# A nanobody against the ryegrass protease ESD4

A leucine set between a histidine and a tryptophan marked one loop of this binding site, which also took in a short helical stretch and several strands. The target was ubiquitin-like-specific protease ESD4 isoform X1 from Lolium perenne, possibly a single domain of it, and the binder was a 118-residue nanobody.

Target sequence: MAMQIFLPLNRGLHWYAAVIIPEERDIQILNSIPSMEPGDELQHTLEGIAAYLRMAEETLKEVSKSHKWPDYDVHLWNRTTIKNLPKQKDQSSCGLFVLLFIQYWTGKKLSKKNYTERCRHL

Starting binder: QVKLEESGGGLVQAGGSLRLSCAASGRTSSIYAMGWFRQTPGKERELVAAISIRYGSTHYADSVKGRFTISRDNAKSTVYLQMNSLKPEDTAVYYCAALEGGYRWDYWGPGTQVTVSS

Predicted structure:
Amino acid sequence: MAMQIFLPLNRGLHWYAAVIIPEERDIQILNSIPSMEPGDELQHTLEGIAAYLRMAEETLKEVSKSHKWPDYDVHLWNRTTIKNLPKQKDQSSCGLFVLLFIQYWTGKKLSKKNYTERCRHL
Amino acid sequence: QVKLEESGGGLVQAGGSLRLSCAASGRTSSIYAMGWFRQTPGKERELVAAISIRYGSTHYADSVKGRFTISRDNAKSTVYLQMNSLKPEDTAVYYCAALEGGYRWDYWGPGTQVTVSS
Repeated sequence: MAMQIFLPLNRGLHWYAAVIIPEERDIQILNSIPSMEPGDELQHTLEGIAAYLRMAEETLKEVSKSHKWPDYDVHLWNRTTIKNLPKQKDQSSCGLFVLLFIQYWTGKKLSKKNYTERCRHL
Repeated sequence: QVKLEESGGGLVQAGGSLRLSCAASGRTSSIYAMGWFRQTPGKERELVAAISIRYGSTHYADSVKGRFTISRDNAKSTVYLQMNSLKPEDTAVYYCAALEGGYRWDYWGPGTQVTVSS
């Protein structure tokens, strides 16, 4: 199973998710309103994470024989906007969509298990 | 808003060196990172090297580590890619790119051809 780190992020009044995928050196963007794109908050968060990982580097090497990070330069990794996601029809449900993304995102698609039923309650 | 222009590409013998330059002009104050991508026909662009403007930290693709060096001239908003020990598989169009606005690599140069003969 590939490691995924979910970052719930906010730009103004809109929530979206970024997913750090260390094995791919990729940042996936899961956004229920595509026209409301991420802004500076994404880069600032990734720069903070990169700084934190570098600060913790010695500890990470000591406690893990097989750490899963190919490098700590998450702020310079590629960004992939994920298409074909459920789209929000209102202006207020983005937080719930982020929670559904976190619960059902598999790295390549949303699991079809129960997410259709959960989206109906939005 | 931001204009990027590459130079320094060309034909070089395997084992040789080239230095690429990318000059950024326009509203460069919001650029978070600059980098080099390369592309061969029929394939997607791949990140080769990048440098953070705020932190100066660098990142390299595994295939170029130890051979390529990215650097920046702070006074001129210019980024360089020193390419040493070139191999035929380094042959590609090299694109300079800028990460502006925090979201994606939004600005791209027109590209410069690098050809490494065996």

All structures and binding outcomes here came from computation, and none was measured. Numbering ran sequentially along each chain, without an antibody scheme. Each mutant was built from and compared with the reference, meaning the best design so far, which began as the starting binder.

## The helix and its surroundings

R54I was flagged for a large predicted loss of affinity. In the reference, Arg54 of the binder's CDR2 formed a salt bridge with Glu47 on the target's helix. Isoleucine offered that carboxylate neither a charge nor a hydrogen bond, which may explain why the mutant could not be placed reliably on the target.

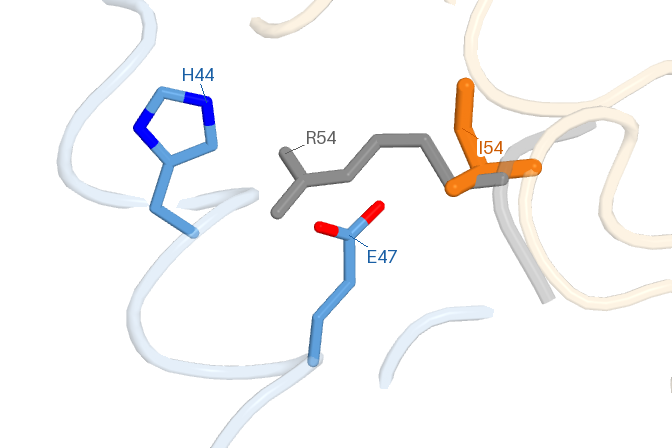
R54I beside target His44 and Glu47, with the old side chain in gray, the new one in orange and target residues in blue. In every panel, a dashed line is a polar contact in that particular model; the text goes by what most predictions agree on, which may be fewer bonds.

Introducing Y32R and S52R sharply decreased predicted affinity. Tyr32 in CDR1 had hydrogen-bonded to target Asp40 and His44 while lying against both and Gln43, and Ser52 in CDR2 had grazed target His75 and Leu76. No dependable complex emerged. Losing the ring or crowding the loop with a long arginine could each have been responsible.

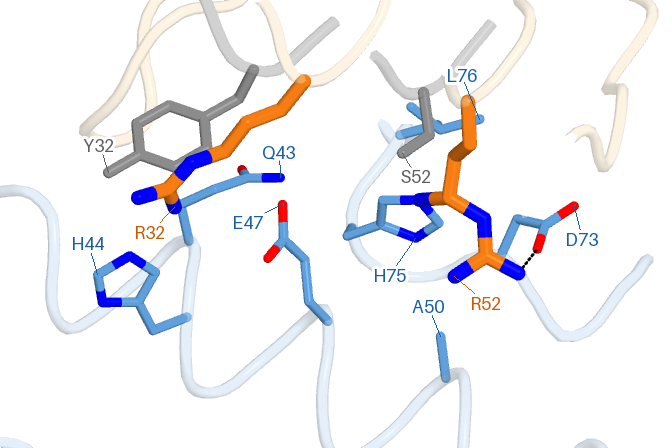
Y32R and S52R near target Gln43, His44, Glu47, His75 and Leu76.

Y32E, Y55F and Y103F together probably left the binder holding on about as tightly, according to the prediction. Glu32 kept contact with target Gln43 but lost the tyrosine's hydrogen bonds and brought a negative charge near Glu47. Phe55 rested on Glu47 as Tyr55 had. In CDR3, Phe103 gave up a hydrogen bond to target Thr81 and added Tyr16, Met36 and Leu42 to its existing partners Ile29, Glu37 and Pro38. The binder's Gly102 gained a backbone hydrogen bond to target Arg79, while Gly101 lost one to Asp40. Gains and losses may have cancelled, and the reference stayed.

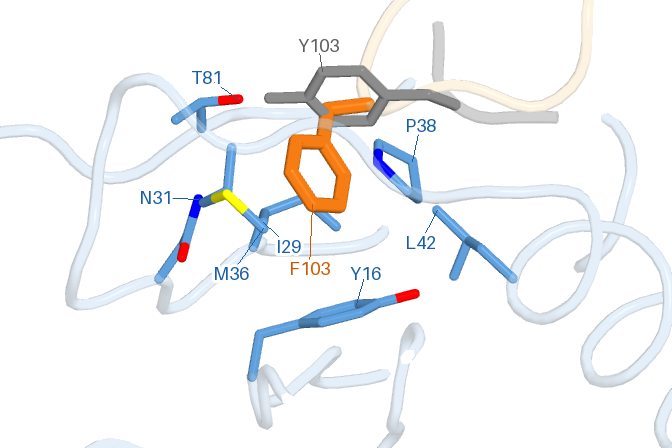
Y103F among target Tyr16, Ile29, Met36, Pro38, Leu42 and Thr81.

## CDR3 and neighboring contacts

For mutant L99V, computed affinity was far lower than for the reference. Leu99 in CDR3 had lain against target Arg79, whose long side chain offers some nonpolar surface. The shorter valine may have missed that contact with nothing in this background to compensate, and the binding mode became uncertain.

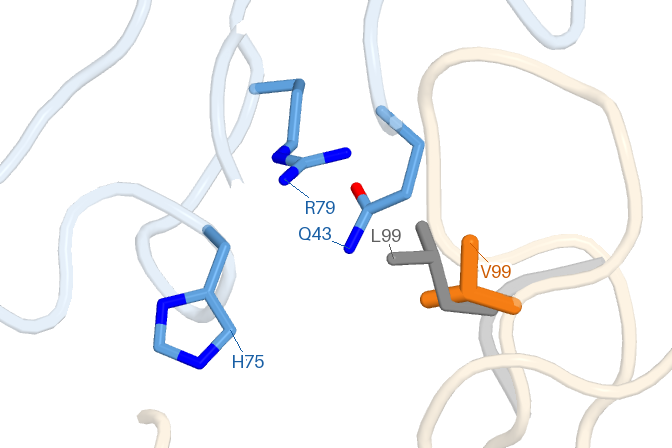
L99V laid onto the reference's pose, near target Gln43, His75 and Arg79.

My read on S52M with G102Y was a probable large drop in predicted affinity. Ser52 had sat at the edge of target His75 and Leu76, and Gly102 had made a backbone-to-backbone hydrogen bond with target Gln43. Both substitutions added bulk, and glycine can adopt bends that tyrosine cannot. With no trustworthy model of the complex, their effects could not be separated.

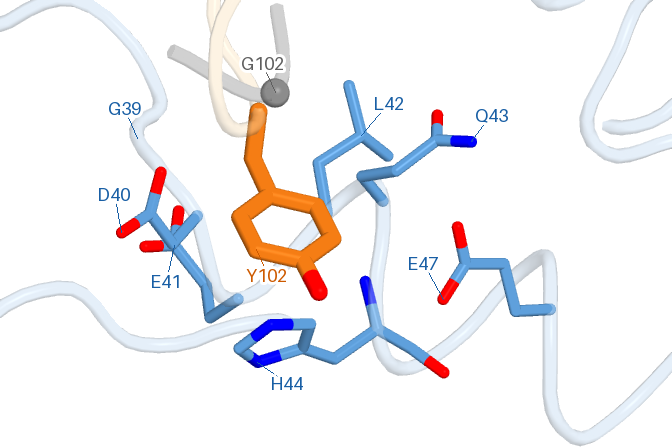
G102Y laid onto the reference's pose, beside the target stretch from Gly39 to His44 and Glu47.

Y32F with R54S drew a flag for a steep loss in predicted binding. Phenylalanine lacked the hydroxyl with which Tyr32 could bond to target Asp40 and His44, and serine could not reproduce the salt bridge to Glu47. Changing both helix contacts at once may have been too much, as the mutant found no convincing position.

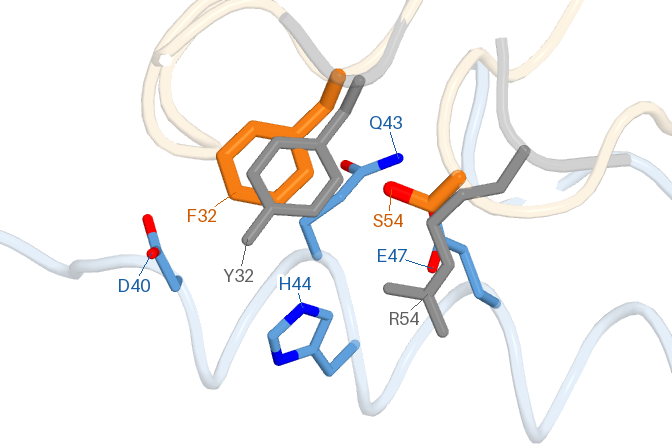
Y32F and R54S facing target Asp40, Gln43, His44 and Glu47.

Introducing I51F and Y103F increased predicted affinity. Ile51 in CDR2 had only brushed target Leu76, and Phe51 made no lasting contact. Phe103 again traded the Thr81 hydrogen bond for packing on target Tyr16 and Leu42, keeping Ile29, Glu37 and Pro38. Gly102 gained its backbone bond to Arg79, while target Asp40 lost its packing with Tyr32 and its bond to Gly101. A plain ring plausibly suited this largely hydrophobic patch, although an indirect effect of Phe51 could not be excluded. Both substitutions entered the new reference.

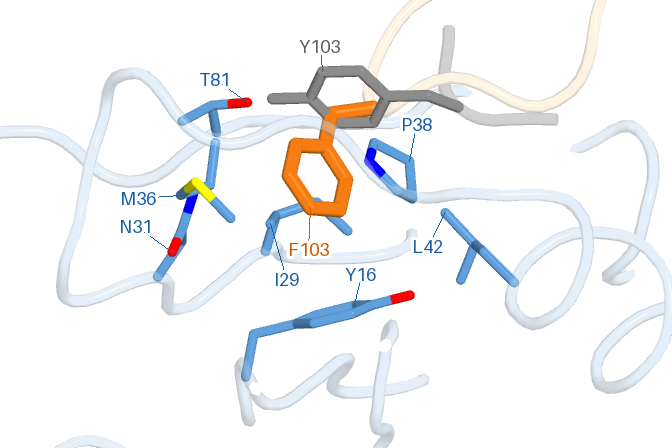
Y103F with target Tyr16, Ile29, Asn31, Met36, Pro38, Leu42 and Thr81.

L99S probably left the binder much more loosely attached, going by the prediction. A small polar serine replaced the leucine that had leaned on target Arg79, and no reliable complex was found. As with valine, this version of CDR3 seemed to miss the leucine's packing.

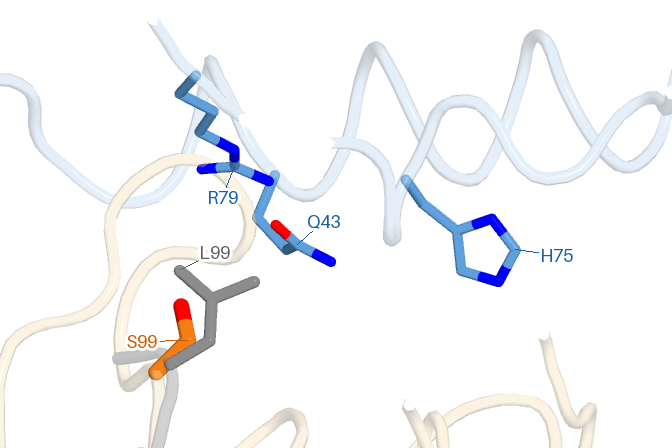
L99S laid onto the reference's pose, near target Gln43, His75 and Arg79.

Mutant A50W with R104K came out far below the reference in expected affinity. The binder's Ala50, in CDR2, had fitted against target Leu76, and Arg104 in CDR3 had paired with target Glu37. Lysine preserved the charge, so the much larger tryptophan was the likelier problem, but neither was tested alone and the mutant's placement was unresolved.

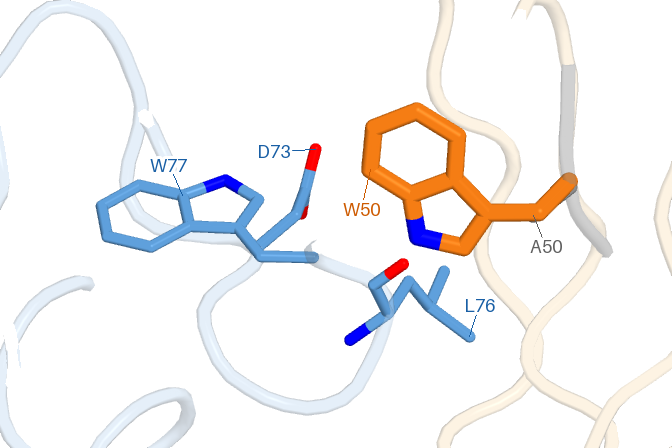
A50W laid onto the reference's pose, beside target Asp73, Leu76 and Trp77.

I read F103M as a probable loss in modelled affinity. Methionine kept target Ile29 and Pro38 and reached Arg79, but let go of Tyr16, Glu37 and Leu42. The binder's Leu99 also came away from Arg79. A flexible, narrow side chain apparently filled this patch less well than a flat ring.

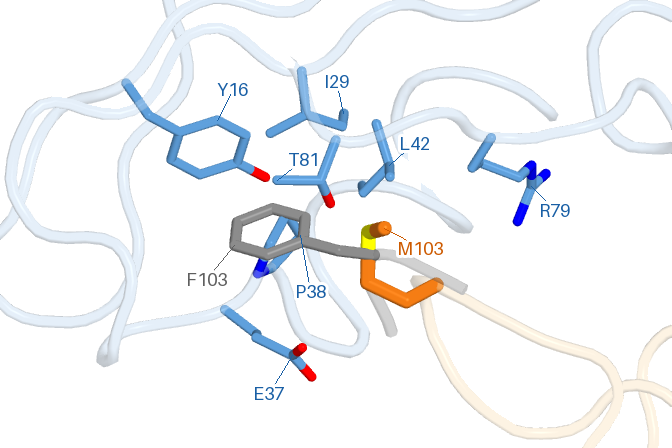
F103M among target Tyr16, Ile29, Glu37, Pro38, Leu42, Arg79 and Thr81.

## Around the Leu76 loop

S52D was flagged for a large fall in predicted affinity. In the current reference, Ser52 packed against target Leu76. Aspartate would have put a larger, charged group beside that hydrophobic side chain, where shedding water is costly. This was only an inference, since the mutant gave no credible binding geometry.

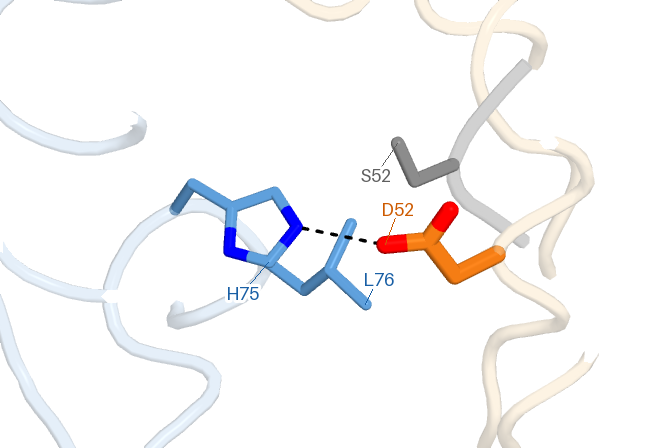
S52D beside target His75 and Leu76.

Introducing S52N, T58I and L99I greatly decreased predicted affinity. The original binder residues had packed on target Leu76, skimmed Asp73 and packed on Arg79, respectively. The complex could not be modelled with confidence, and no single cause stood out. Still, every mutant that enlarged Ser52 had fared badly, which suggested little room there.

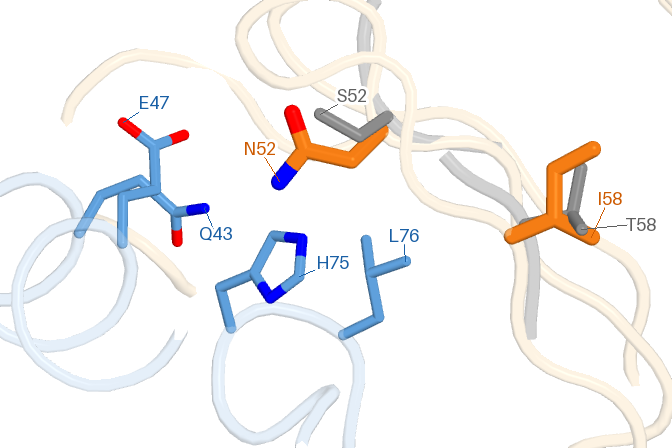
S52N and T58I laid onto the reference's pose, with target Gln43, Glu47, His75 and Leu76.

W105Y probably left the binder gripping the target more tightly, as modelled. Trp105 in CDR3 had made only glancing contact with target Leu76 and Trp77, whereas Tyr105 hydrogen-bonded to the backbone of Leu76. The smaller ring seemed to bring a hydroxyl to a polar group that the tryptophan had left unused. This single substitution was carried into the reference.

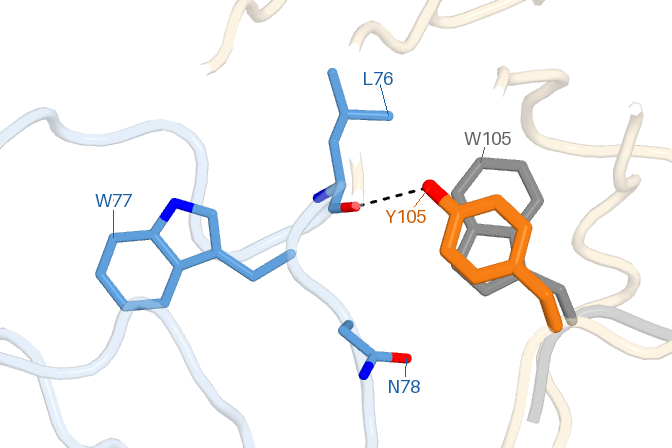
W105Y beside target Leu76, Trp77 and Asn78.

For mutant E100W, predicted affinity was similar to that of the reference. Neither side chain at this CDR3 position touched the target consistently. Nearby, binder Tyr32 exchanged its contacts with target His44 for packing on Asp40, and Leu99 reached Gln43. Gly101 recovered its backbone bond to Asp40 as Gly102 lost its bond to Arg79. The rearrangement appeared to bring no net benefit, and Glu100 was retained.

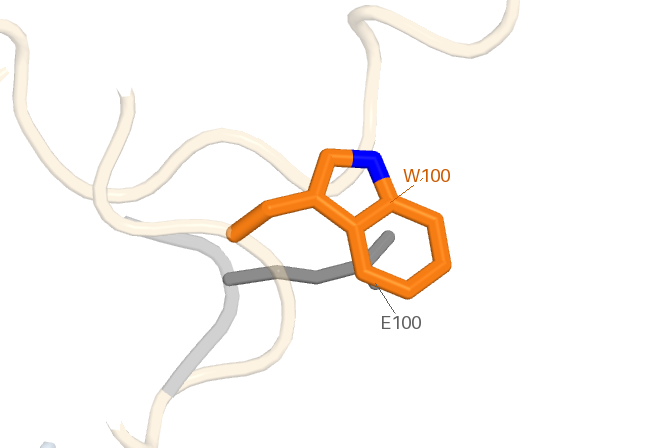
E100W, with no target residue close enough to be drawn.

## The helix and the hydrophobic patch

My read on Y32F, A50L and R54H was a probable large loss in computed affinity. The mutant removed the hydroxyl facing target Asp40 and His44, added bulk against Leu76, and replaced the salt bridge to Glu47 with a shorter, mostly neutral histidine. Any of these could have contributed to the lack of a settled complex.

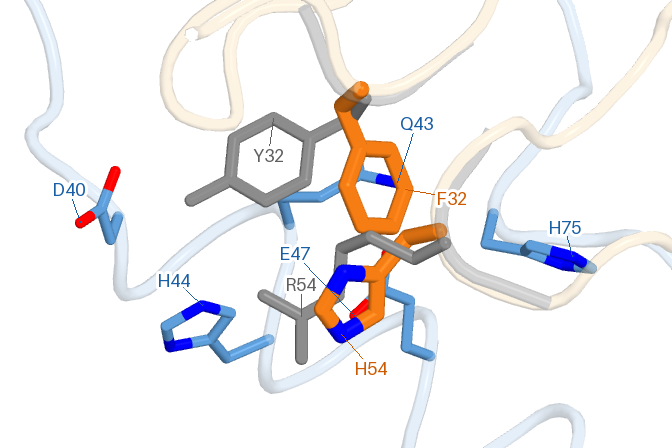
Y32F and R54H laid onto the reference's pose, near target Asp40, Gln43, His44, Glu47 and His75.

A33V, R54Y and F103Y together raised a flag for much weaker predicted binding. Ala33 in CDR1 had been just within reach of target Leu76, and Arg54 had paired with Glu47. Phe103 had occupied the hydrophobic patch, by now including target Met36. No reliable placement emerged. Tyr103 had been tolerated in the starting binder, so its return seemed unlikely to explain the whole loss.

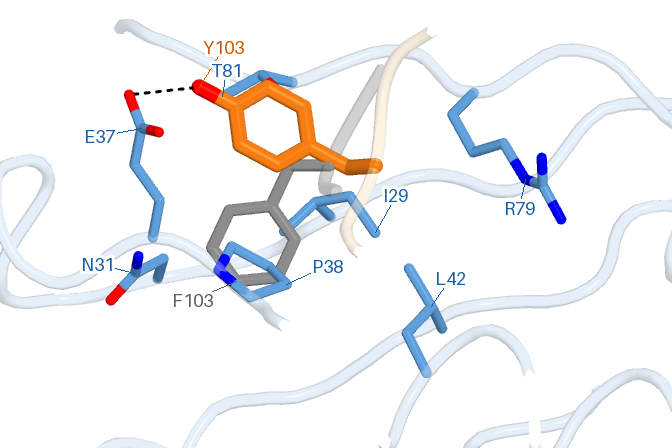
F103Y among target Ile29, Glu37, Pro38, Leu42, Arg79 and Thr81.

Introducing R54T left predicted affinity essentially unchanged. The salt bridge disappeared, but Thr54 both hydrogen-bonded to target Glu47 and packed against it. A positive charge was therefore dispensable in this background. Set beside the isoleucine result, this suggested that Glu47 needed a well-placed polar partner. Serine, histidine and tyrosine had appeared only in poorly scoring combinations, so polarity alone was no guarantee. The reference kept Arg54.

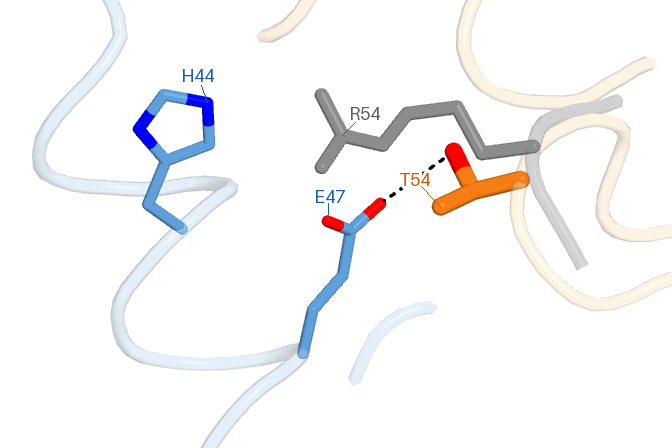
R54T beside target His44 and Glu47.

Y32T, G102L and F103W probably left the binder far less tightly bound, on the computed evidence. Threonine removed the ring lying on target Gln43 and His44, leucine replaced the glycine whose backbone bonded to Arg79, and tryptophan enlarged the ring in the hydrophobic patch. Crowding in CDR3 was plausible, but there was no dependable complex to confirm it.

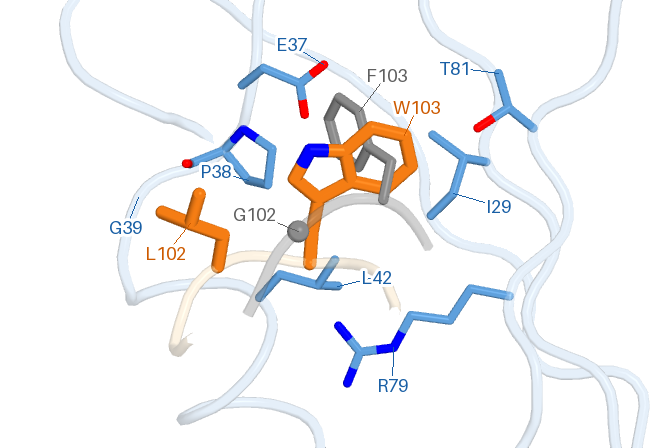
F103W and G102L laid onto the reference's pose, near target Ile29, Glu37, Pro38, Leu42 and Arg79.

Mutant I53L, L99V and R104G had higher predicted affinity than the reference. Position 53 in CDR2 made no steady target contact before or after. Val99 only grazed target Gln43 and Arg79, and Gly104 gave up the Glu37 salt bridge for a slight touch on Arg79. Binder Gly101 gained backbone hydrogen bonds to target Arg11 and Gly39, and Tyr32 regained packing on Asp40. Meanwhile Gly102 lost its bond to Arg79, and Phe103 left Glu37 and Pro38.

The extra glycine may have let CDR3 settle differently, making Leu99 unnecessary. That would fit the poor result for L99V alone in the starting binder, though no substitution here was isolated. All three were carried forward.

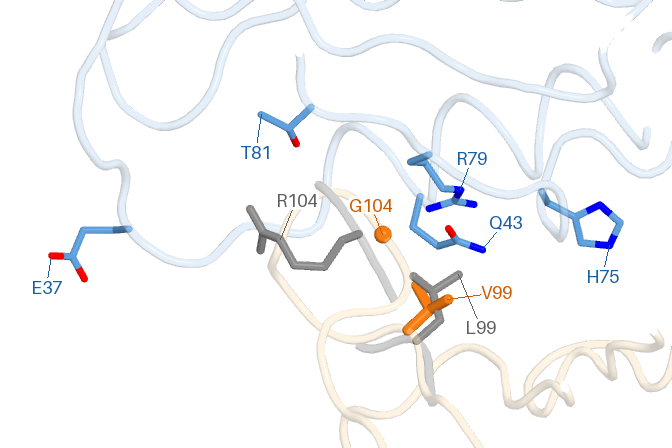
L99V and R104G near target Glu37, Gln43, His75, Arg79 and Thr81.

## The whole interface

That last mutant was the best design overall. It carried I51F, I53L, L99V, Y103F, R104G and W105Y, had a confidently modelled interface, and was predicted to bind far better than the start.

Final binder: QVKLEESGGGLVQAGGSLRLSCAASGRTSSIYAMGWFRQTPGKERELVAAFSLRYGSTHYADSVKGRFTISRDNAKSTVYLQMNSLKPEDTAVYYCAAVEGGFGYDYWGPGTQVTVSS

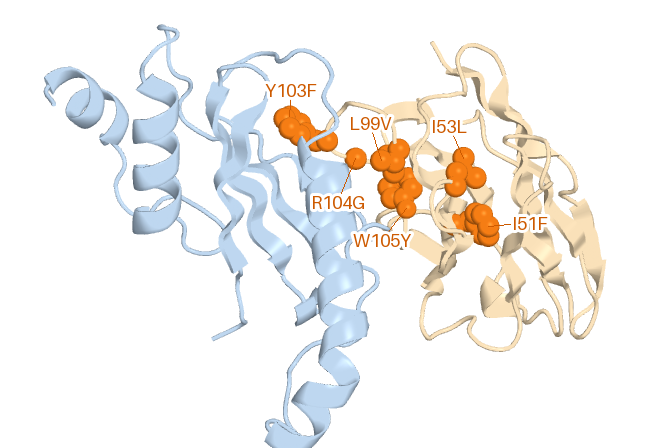
The final complex, with the target in pale blue, the binder in pale orange and side chains that differ from the start as orange spheres.

In CDR3, the predictions favored phenylalanine at binder position 103, which ended up against target Arg11, Tyr16, Ile29, Met36 and Leu42, with a backbone bond to Arg79. They favored keeping glycines at 101 and 102, whose backbones bonded to target Arg11 and, for Gly101, Gly39. The clearest single gain was tyrosine at 105, bonding to the backbone of target Leu76 and packing on Leu76 and Asn78.

Along the target's helix, the best designs kept Tyr32 against Gln43 and His44, Tyr55 against Glu47, and arginine at 54 as Glu47's partner, with threonine a comparable alternative. Around target Leu76, they kept small residues at binder positions 33, 50 and 52, supported by hydrogen bonds from Ser57 to target His75 and His59 to target Asp73. The binder's framework also contributed, with Phe37 on target Asn78, Leu47 on Trp77 and Asp62 paired with Arg25.

The predictions argued against isoleucine at binder position 54, aspartate at 52, methionine at 103, and shortening Leu99 on its own. Added bulk at 50, 52 or 102 also looked unfavorable, although that evidence came mostly from combined substitutions.